# Side-chain swaps in an antibody Fv against a single-stranded DNA-binding protein

The target is a single-stranded DNA-binding protein from Erysipelotrichaceae. Its site consists mainly of β-strands and their connecting loops, with exposed hydrophobic side chains alongside acidic and basic ones.

Target sequence: MNLVVLMGTLKVKPVLKESTQGNYYAEAKLEIERVGCESIKDEITITILNELAKEFVKEARENQMVAVKGMIHSDDGDYELIANKISFLS

Starting Fv: VH: EVQLVQSGAEVKKPGASVKVSCKASGYGLADAGLYWVRQAPGQGLEWIGEIKVYLGIINFNEKFKSRATLTVDTSTSTAYLELSSLRSEDTAVYYCARKGEHSYWGQGTLVTVSS VL: DIQMTQSPSSLSASVGDRVTITCKASQNVYDELAWFQQKPGKAPKGLIRSASRLVSGVPSRFSGSGSGTDFTLTISSLQPEDFATYYCQQSDDFPNTFGQGTKVEIK

Modelled complex:
Amino acid sequence: MNLVVLMGTLKVKPVLKESTQGNYYAEAKLEIERVGCESIKDEITITILNELAKEFVKEARENQMVAVKGMIHSDDGDYELIANKISFLS
Amino acid sequence: EVQLVQSGAEVKKPGASVKVSCKASGYGLADAGLYWVRQAPGQGLEWIGEIKVYLGIINFNEKFKSRATLTVDTSTSTAYLELSSLRSEDTAVYYCARKGEHSYWGQGTLVTVSS
Amino acid sequence: DIQMTQSPSSLSASVGDRVTITCKASQNVYDELAWFQQKPGKAPKGLIRSASRLVSGVPSRFSGSGSGTDFTLTISSLQPEDFATYYCQQSDDFPNTFGQGTKVEIK
């Protein structure tokens, strides 16, 4: 099973990007409080694809809390979190 | 054993196109990314673009966006960089590379553009 | 484009010296910083990824540090095979720009 669930704050309003082939995507950095040590914040980058990216960028605001469900893709130890679902909590 | 093996050197005239291949062995490109870099003689490194087939993403340095094409043939595990409307300043060694915890670089392909 | 500025542009050193090369980004690139070694006529070789993580098979005398805009590559005890040109590269945003390079020469 490859499942990730994150809850964090968008520090910056994400920007919709267009690949040269016309596919849309976005990258967002989430600030996440570390479980058991809330004074520590991790920054996690997520990748959002296609129609989900369009919807996400349209709705997203700076300093908004979101919940993300997705998966981790690895390429020679280089990891990408790919979002499958995003819910706005604030 | 993972390797990136590139096609041989090319000599082109201004205005022509070149297509450089990069064959990956020991892994497949269907689930891996690849990027391209060039280096003019005696100069530094210049990022050209990247391709991630599994995400449907191709990104270019804007400098090359109108003239460059990146493709992958997943059945042969081969990536291609095509650059059109060549100029003398496109003379360089072209490299393919993979990001990650190992250093995977092709051996380089010299493309010479001269009249 | 994010500019990556390396210092120094070149240096002369002896075997056994401690060598430090710096790289400054024109904006925050977090830890998305890599270091490469290149010898004449050869492809670049990855040394450091994610600012401080050693690439597989790279000798432990190489280390990287820094985050944000200021990064350092250190060679703790220079060896004969370390005379090369070194490049930093950010991968935070496109284009994934390289520094101009630092040539390490034998004194």

All structures and outcomes here are computed rather than measured, so every effect on binding should be read as a prediction. The prefixes H: and L: mark the binder's heavy and light chains, and target residues carry no prefix. Numbering runs sequentially along each chain.

Initially, CDR-H3 meets the acidic turn from D75 to D78, and CDR-H1 reaches H73 and D75. CDR-H2 lies across Y25, L49, E80 and I82, while CDR-L3 pairs with K17 and K29. Each trial modifies the best design so far and is compared with it.

## The acidic turn, strand face and interface edges

Trial 1 combines H:G100K with L:D93Y, and the predicted effect is negative. The lysine rests against D75, D76 and D78, which glycine only grazes, while the tyrosine gives up the salt bridge to K17. H:E101 also comes near the like-charged D78, and H:K52 switches from E80 to E27. Either swap could contribute to the loss, and neither is kept.

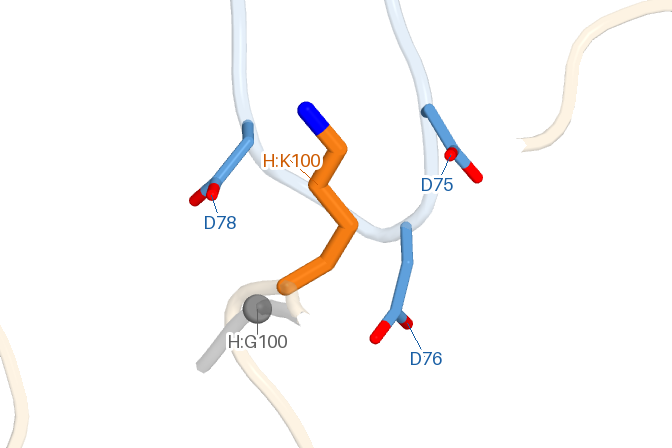
H:G100K near D75, D76 and D78, with the old binder overlaid on the new pose, the old side chain gray, the new one orange and target residues blue. Throughout, dashed lines are the polar contacts of just the one model drawn; a bond that most other predictions lack is treated as absent in the text.

In trial 2, H:L55M leaves predicted affinity about the same. Methionine preserves leucine's contacts with L49 and I82 and also reaches T47. Another flexible hydrophobic residue seems acceptable here, but the extra reach brings no advantage, so leucine stays.

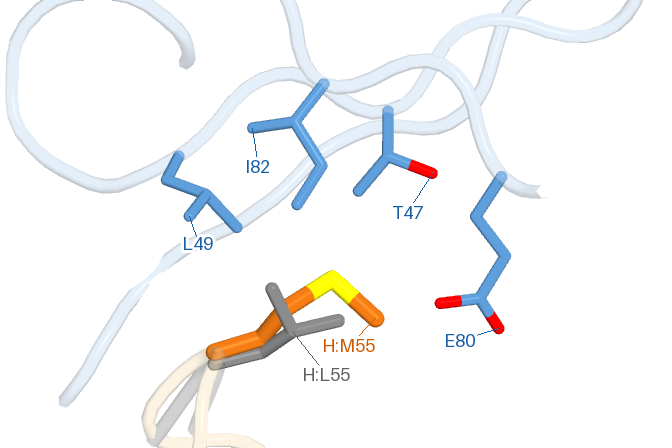
H:L55M with T47, L49, E80 and I82.

Trial 3 makes H:G100K alone, which is expected to reduce affinity sharply. The complex cannot be modeled reliably, so the lysine's contacts are unknown. Although a positive charge looks suited to the nearby aspartates, the loop may depend on glycine's small size or backbone freedom. Glycine remains.

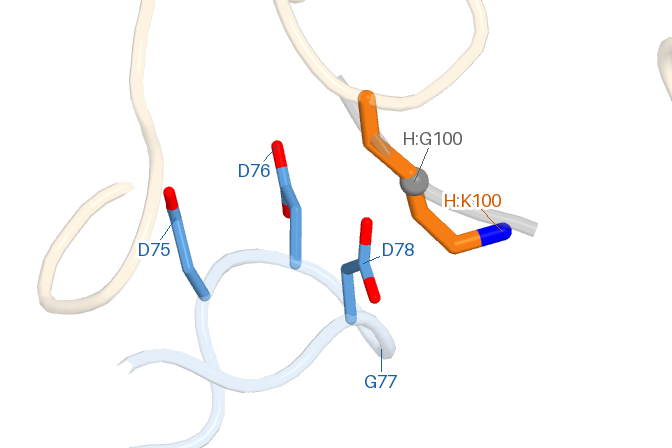
H:G100K beside D75, D76, G77 and D78.

The predicted effect of H:L55P in trial 4 is negative, and it is dropped. Proline still touches L49 but no longer I82, and the hydrogen bonds from H:Y54 to E80 and from the H:G56 backbone to N23 disappear. Its rigid ring plausibly distorts this part of CDR-H2.

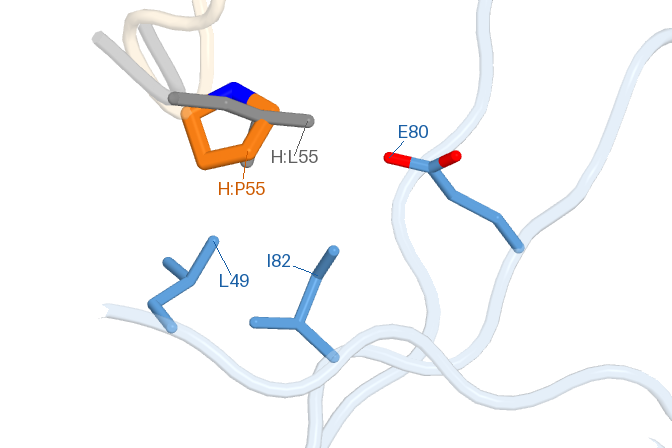
H:L55P with L49, E80 and I82.

Trial 5, L:D92S, is neutral for predicted binding and is not adopted. The CDR-L3 aspartate forms a salt bridge with K29, whereas serine finds no lasting partner. That charge pair apparently contributes little, as is common when water competes for charged groups.

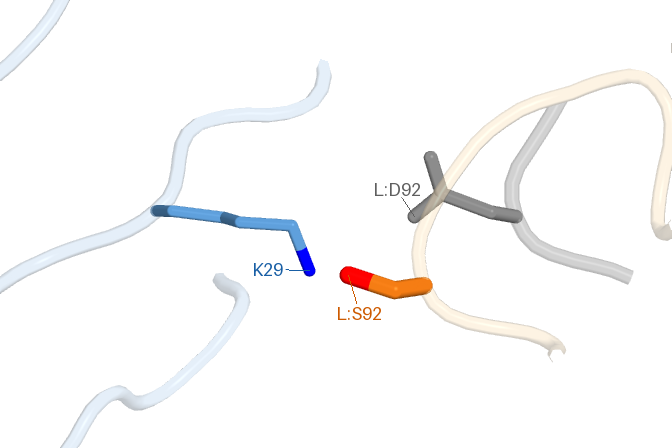
L:D92S and the target's K29.

With H:I57V in trial 6, expected affinity is essentially unchanged. The smaller valine lies against Y25 as isoleucine does. A salt bridge also appears between H:K99 and D78, without evident benefit, and the starting design stands.

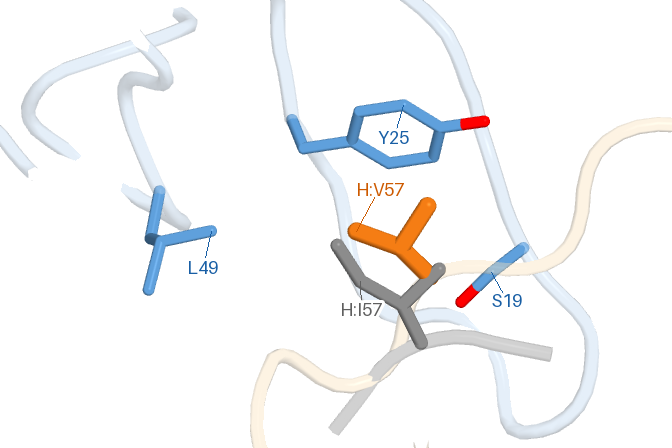
H:I57V among S19, Y25 and L49.

Trial 7 pairs H:G100Y with L:R49M and is expected to reduce affinity. Tyrosine settles against D78, but methionine cannot replace the framework arginine's hydrogen bond to the G77 backbone. H:E101 also loses a backbone hydrogen bond to D76. A looser hold on the acidic turn is a plausible cause, though the swaps are not tested separately. Both are discarded.

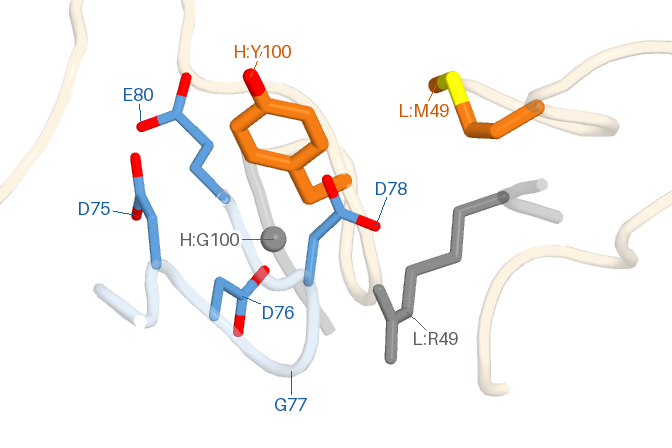
H:G100Y and L:R49M around D75, D76, G77, D78 and E80.

In trial 8, H:I58L has no clear predicted effect. Isoleucine touches Q21 and bonds to S19 through its backbone, whereas leucine touches T20 and its backbone bonds to Y25. The H:G56 bond to N23 is lost, and light-chain contacts around K29 shift. The rearrangement appears to be an even trade and is not kept.

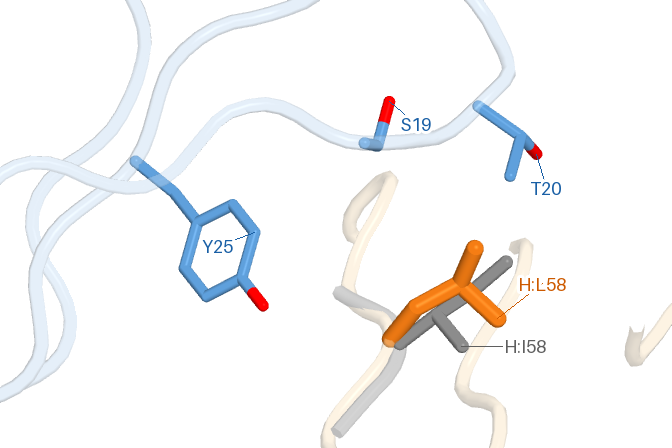
H:I58L near S19, T20 and Y25, with the old binder overlaid on the new pose.

Trial 9 introduces H:D31E in CDR-H1, and predicted binding holds level. Glutamate still hydrogen-bonds to H73 but lacks aspartate's backbone bond and close packing there. The remaining polar contact may be sufficient, but with nothing gained, aspartate stays.

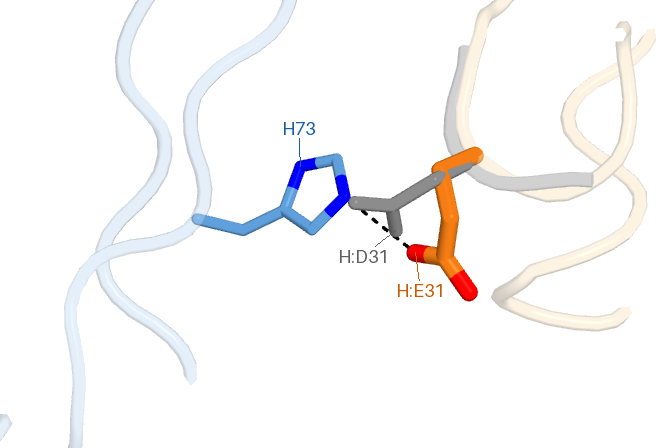
H:D31E next to the target's H73.

## CDR-H1, CDR-H2 and the strand face

Trial 10, H:I57L, is expected to enhance affinity. Both isomers lie against Y25, so the contact changes occur among their neighbors. The backbones of H:G56 and H:I58 gain hydrogen bonds to Q21 and T20, respectively, and H:Y54 leans onto E80, while H:N59 loses its bond to Y25. Leucine branches farther from the backbone than isoleucine or valine, which may let the loop seat better. This becomes the best design so far.

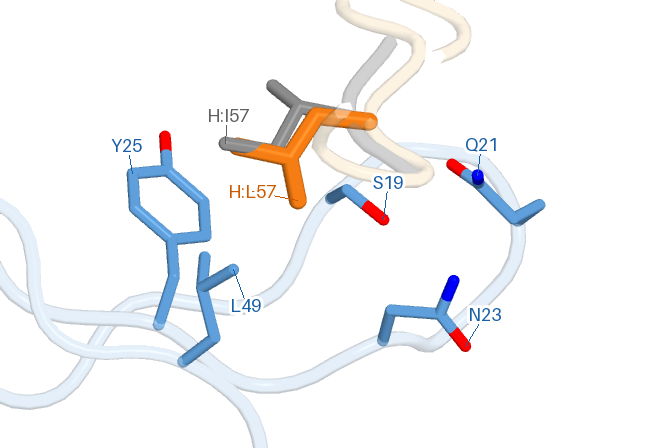
H:I57L with S19, Q21, N23, Y25 and L49.

H:Y27S, in trial 11, makes little difference to predicted affinity and is not retained. Neither side chain at this CDR-H1 position engages the target consistently. Contacts shift elsewhere, including loss of the H:G33 backbone bond to D75, at no apparent net cost.

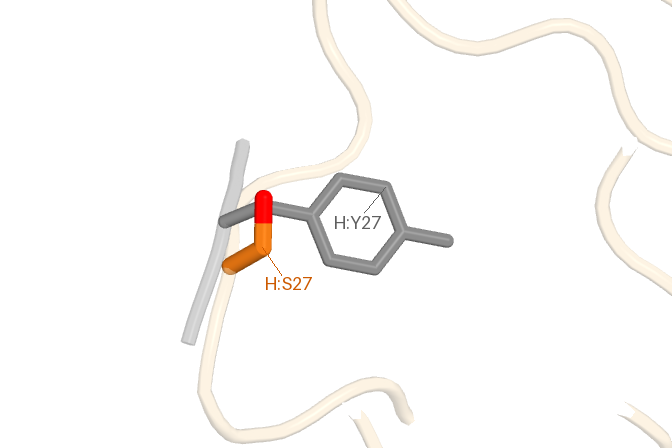
H:Y27S, with no target residue near enough to draw.

For H:Y54N in trial 12, the predicted effect is strongly negative. Asparagine hydrogen-bonds to H73 and E80 but loses the packing that the tyrosine ring provides against both. Backbone bonds from H:D31 to H73 and from H:I58 to T20 also vanish. Polar contacts seem a poor substitute for a broad aromatic surface, and tyrosine is retained.

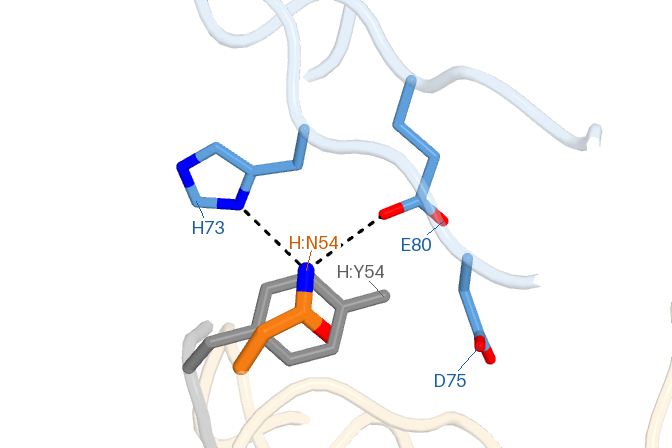
H:Y54N beside H73, D75 and E80.

Trial 13 makes H:L55R, which is expected to reduce affinity greatly. Arginine exchanges leucine's contact with I82 for salt bridges to E27 and E80 and a hydrogen bond to T47. Meanwhile, H:K52 loses its bridge to E80 and H:G56 its bond to Q21. The new charge probably competes with its neighbor while leaving hydrophobic surface uncovered, and the swap is rejected.

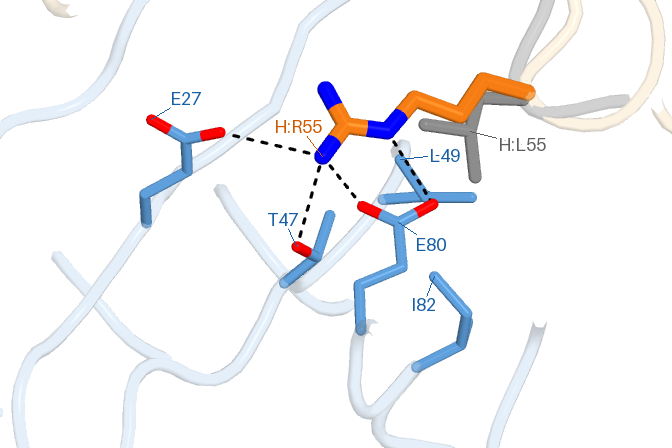
H:L55R among E27, T47, L49, E80 and I82.

Trial 14 combines H:G33H and H:K52R, and the predicted effect is positive. Arginine bridges E27 as well as E80, the lysine's partner, while histidine only brushes D75, to which the glycine backbone bonds. H:Y54 shifts from E80 to I82, and H:D31 gains contact with D75. The broad guanidinium group may suit the paired glutamates, but neither swap can be credited alone. Both are carried forward.

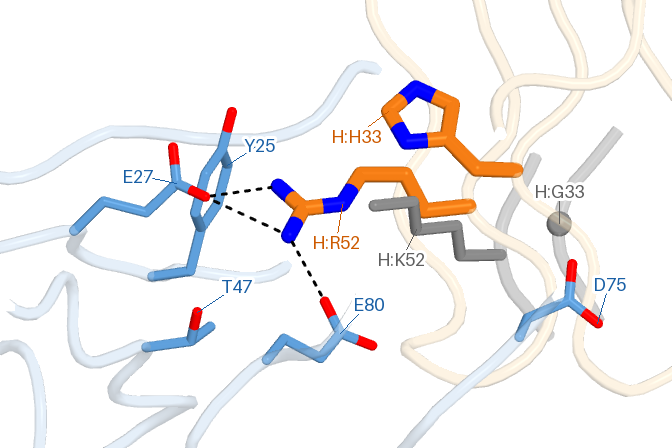
H:K52R and H:G33H with Y25, E27, T47, D75 and E80.

## The light-chain edge and the region around H73 and D76

In trial 15, L:F94P is expected to enhance affinity, and it joins the best design so far. Phenylalanine and proline both make only glancing contact with Y25. Next door, however, the L:D92 backbone gains a hydrogen bond to K17, and L:D93 recovers the K17 salt bridge seen at the start. Proline may hold CDR-L3 in a shape that presents these groups to the lysine.

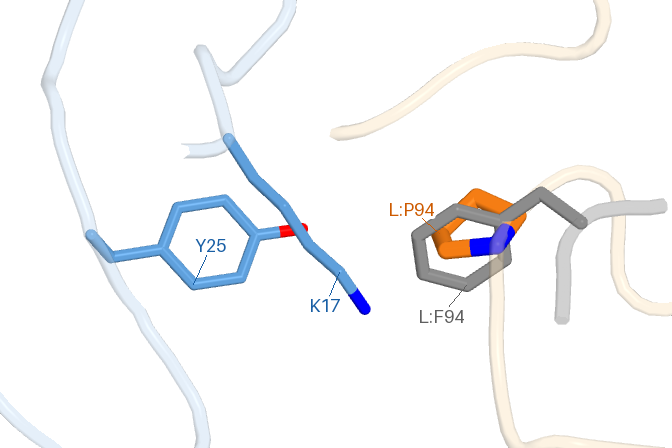
L:F94P near K17 and Y25.

Predicted binding is about equal after H:Y54F in trial 16, so tyrosine stays. Phenylalanine maintains contact with H73 and I82 and adds M71, although H:G56 loses its bond to Q21. Together with the asparagine result, this suggests that the ring matters more than the hydroxyl, at least in this design.

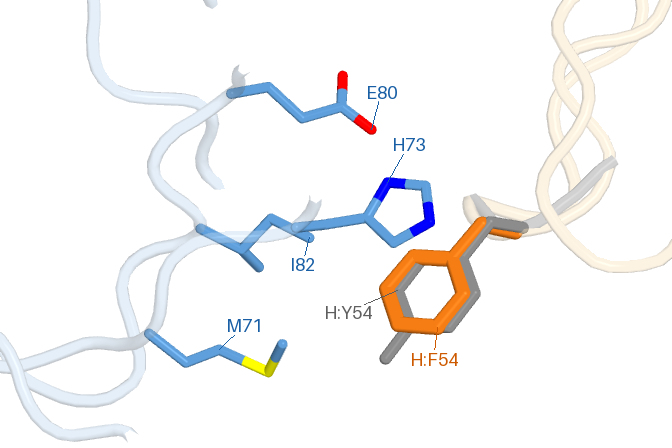
H:Y54F with M71, H73, E80 and I82.

Trial 17, H:E101A, has a neutral predicted effect and is not adopted. Alanine gives up contact with G77 but still rests against D76 and keeps the backbone hydrogen bonds to it. This CDR-H3 position appears to work mainly through its main chain.

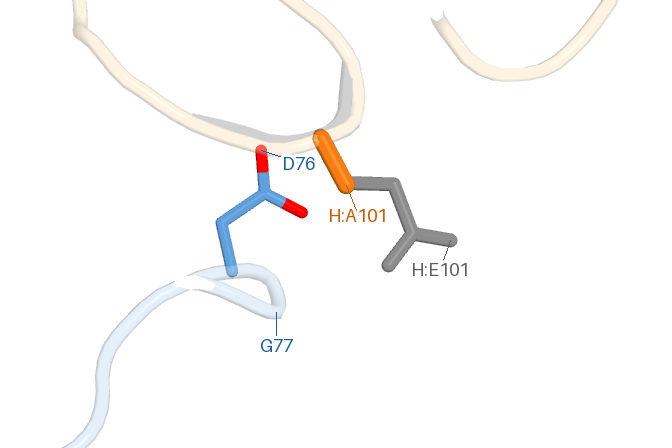
H:E101A beside D76 and G77.

## The whole interface

The best design overall carries H:G33H, H:K52R, H:I57L and L:F94P. It is predicted to be a large improvement on the start, and its interface is modeled with confidence.

Final Fv: VH: EVQLVQSGAEVKKPGASVKVSCKASGYGLADAHLYWVRQAPGQGLEWIGEIRVYLGLINFNEKFKSRATLTVDTSTSTAYLELSSLRSEDTAVYYCARKGEHSYWGQGTLVTVSS VL: DIQMTQSPSSLSASVGDRVTITCKASQNVYDELAWFQQKPGKAPKGLIRSASRLVSGVPSRFSGSGSGTDFTLTISSLQPEDFATYYCQQSDDPPNTFGQGTKVEIK

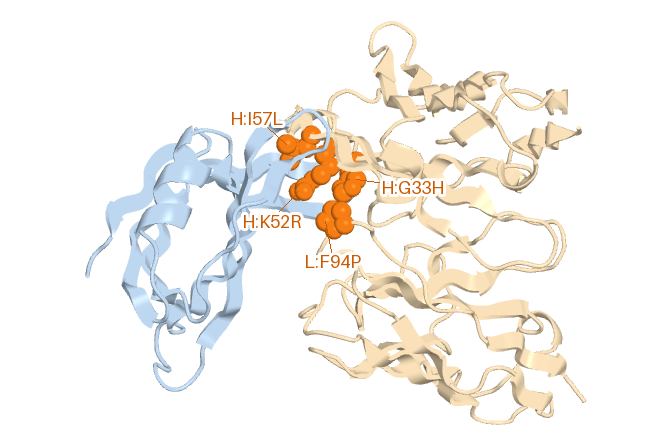
The final complex, with the target pale blue, the binder pale orange and side chains that differ from the start as orange spheres.

The predictions favor a CDR-H2 that covers the strand face with hydrophobic side chains: an aromatic ring at H:54 against H73 and I82, leucine or methionine at H:55 against I82, and leucine at H:57 against Y25. The adjacent backbone bonds to T20, Q21 and N23. For E27 and E80, the favored partner is arginine at H:52, tested only alongside histidine at H:33.

At the acidic turn, the modeled interface pairs H:R98 with D75 and L:R49 with D78, while H:H102 and the H:E101 backbone hold D76. At the light-chain edge, the predictions favor proline at L:94, with L:D93 facing K17 and L:E32 facing K29. Positions H:27, H:31, H:58, H:101 and L:92 tolerate the swaps tried.

The predictions argue against a small polar residue at H:54, arginine or proline at H:55, and lysine in place of H:G100. Other bulky residues at H:100 may also be unfavorable. Extra salt bridges alone do not ensure better predicted binding, and the favored designs preserve hydrophobic cover while improving the polar contacts around it.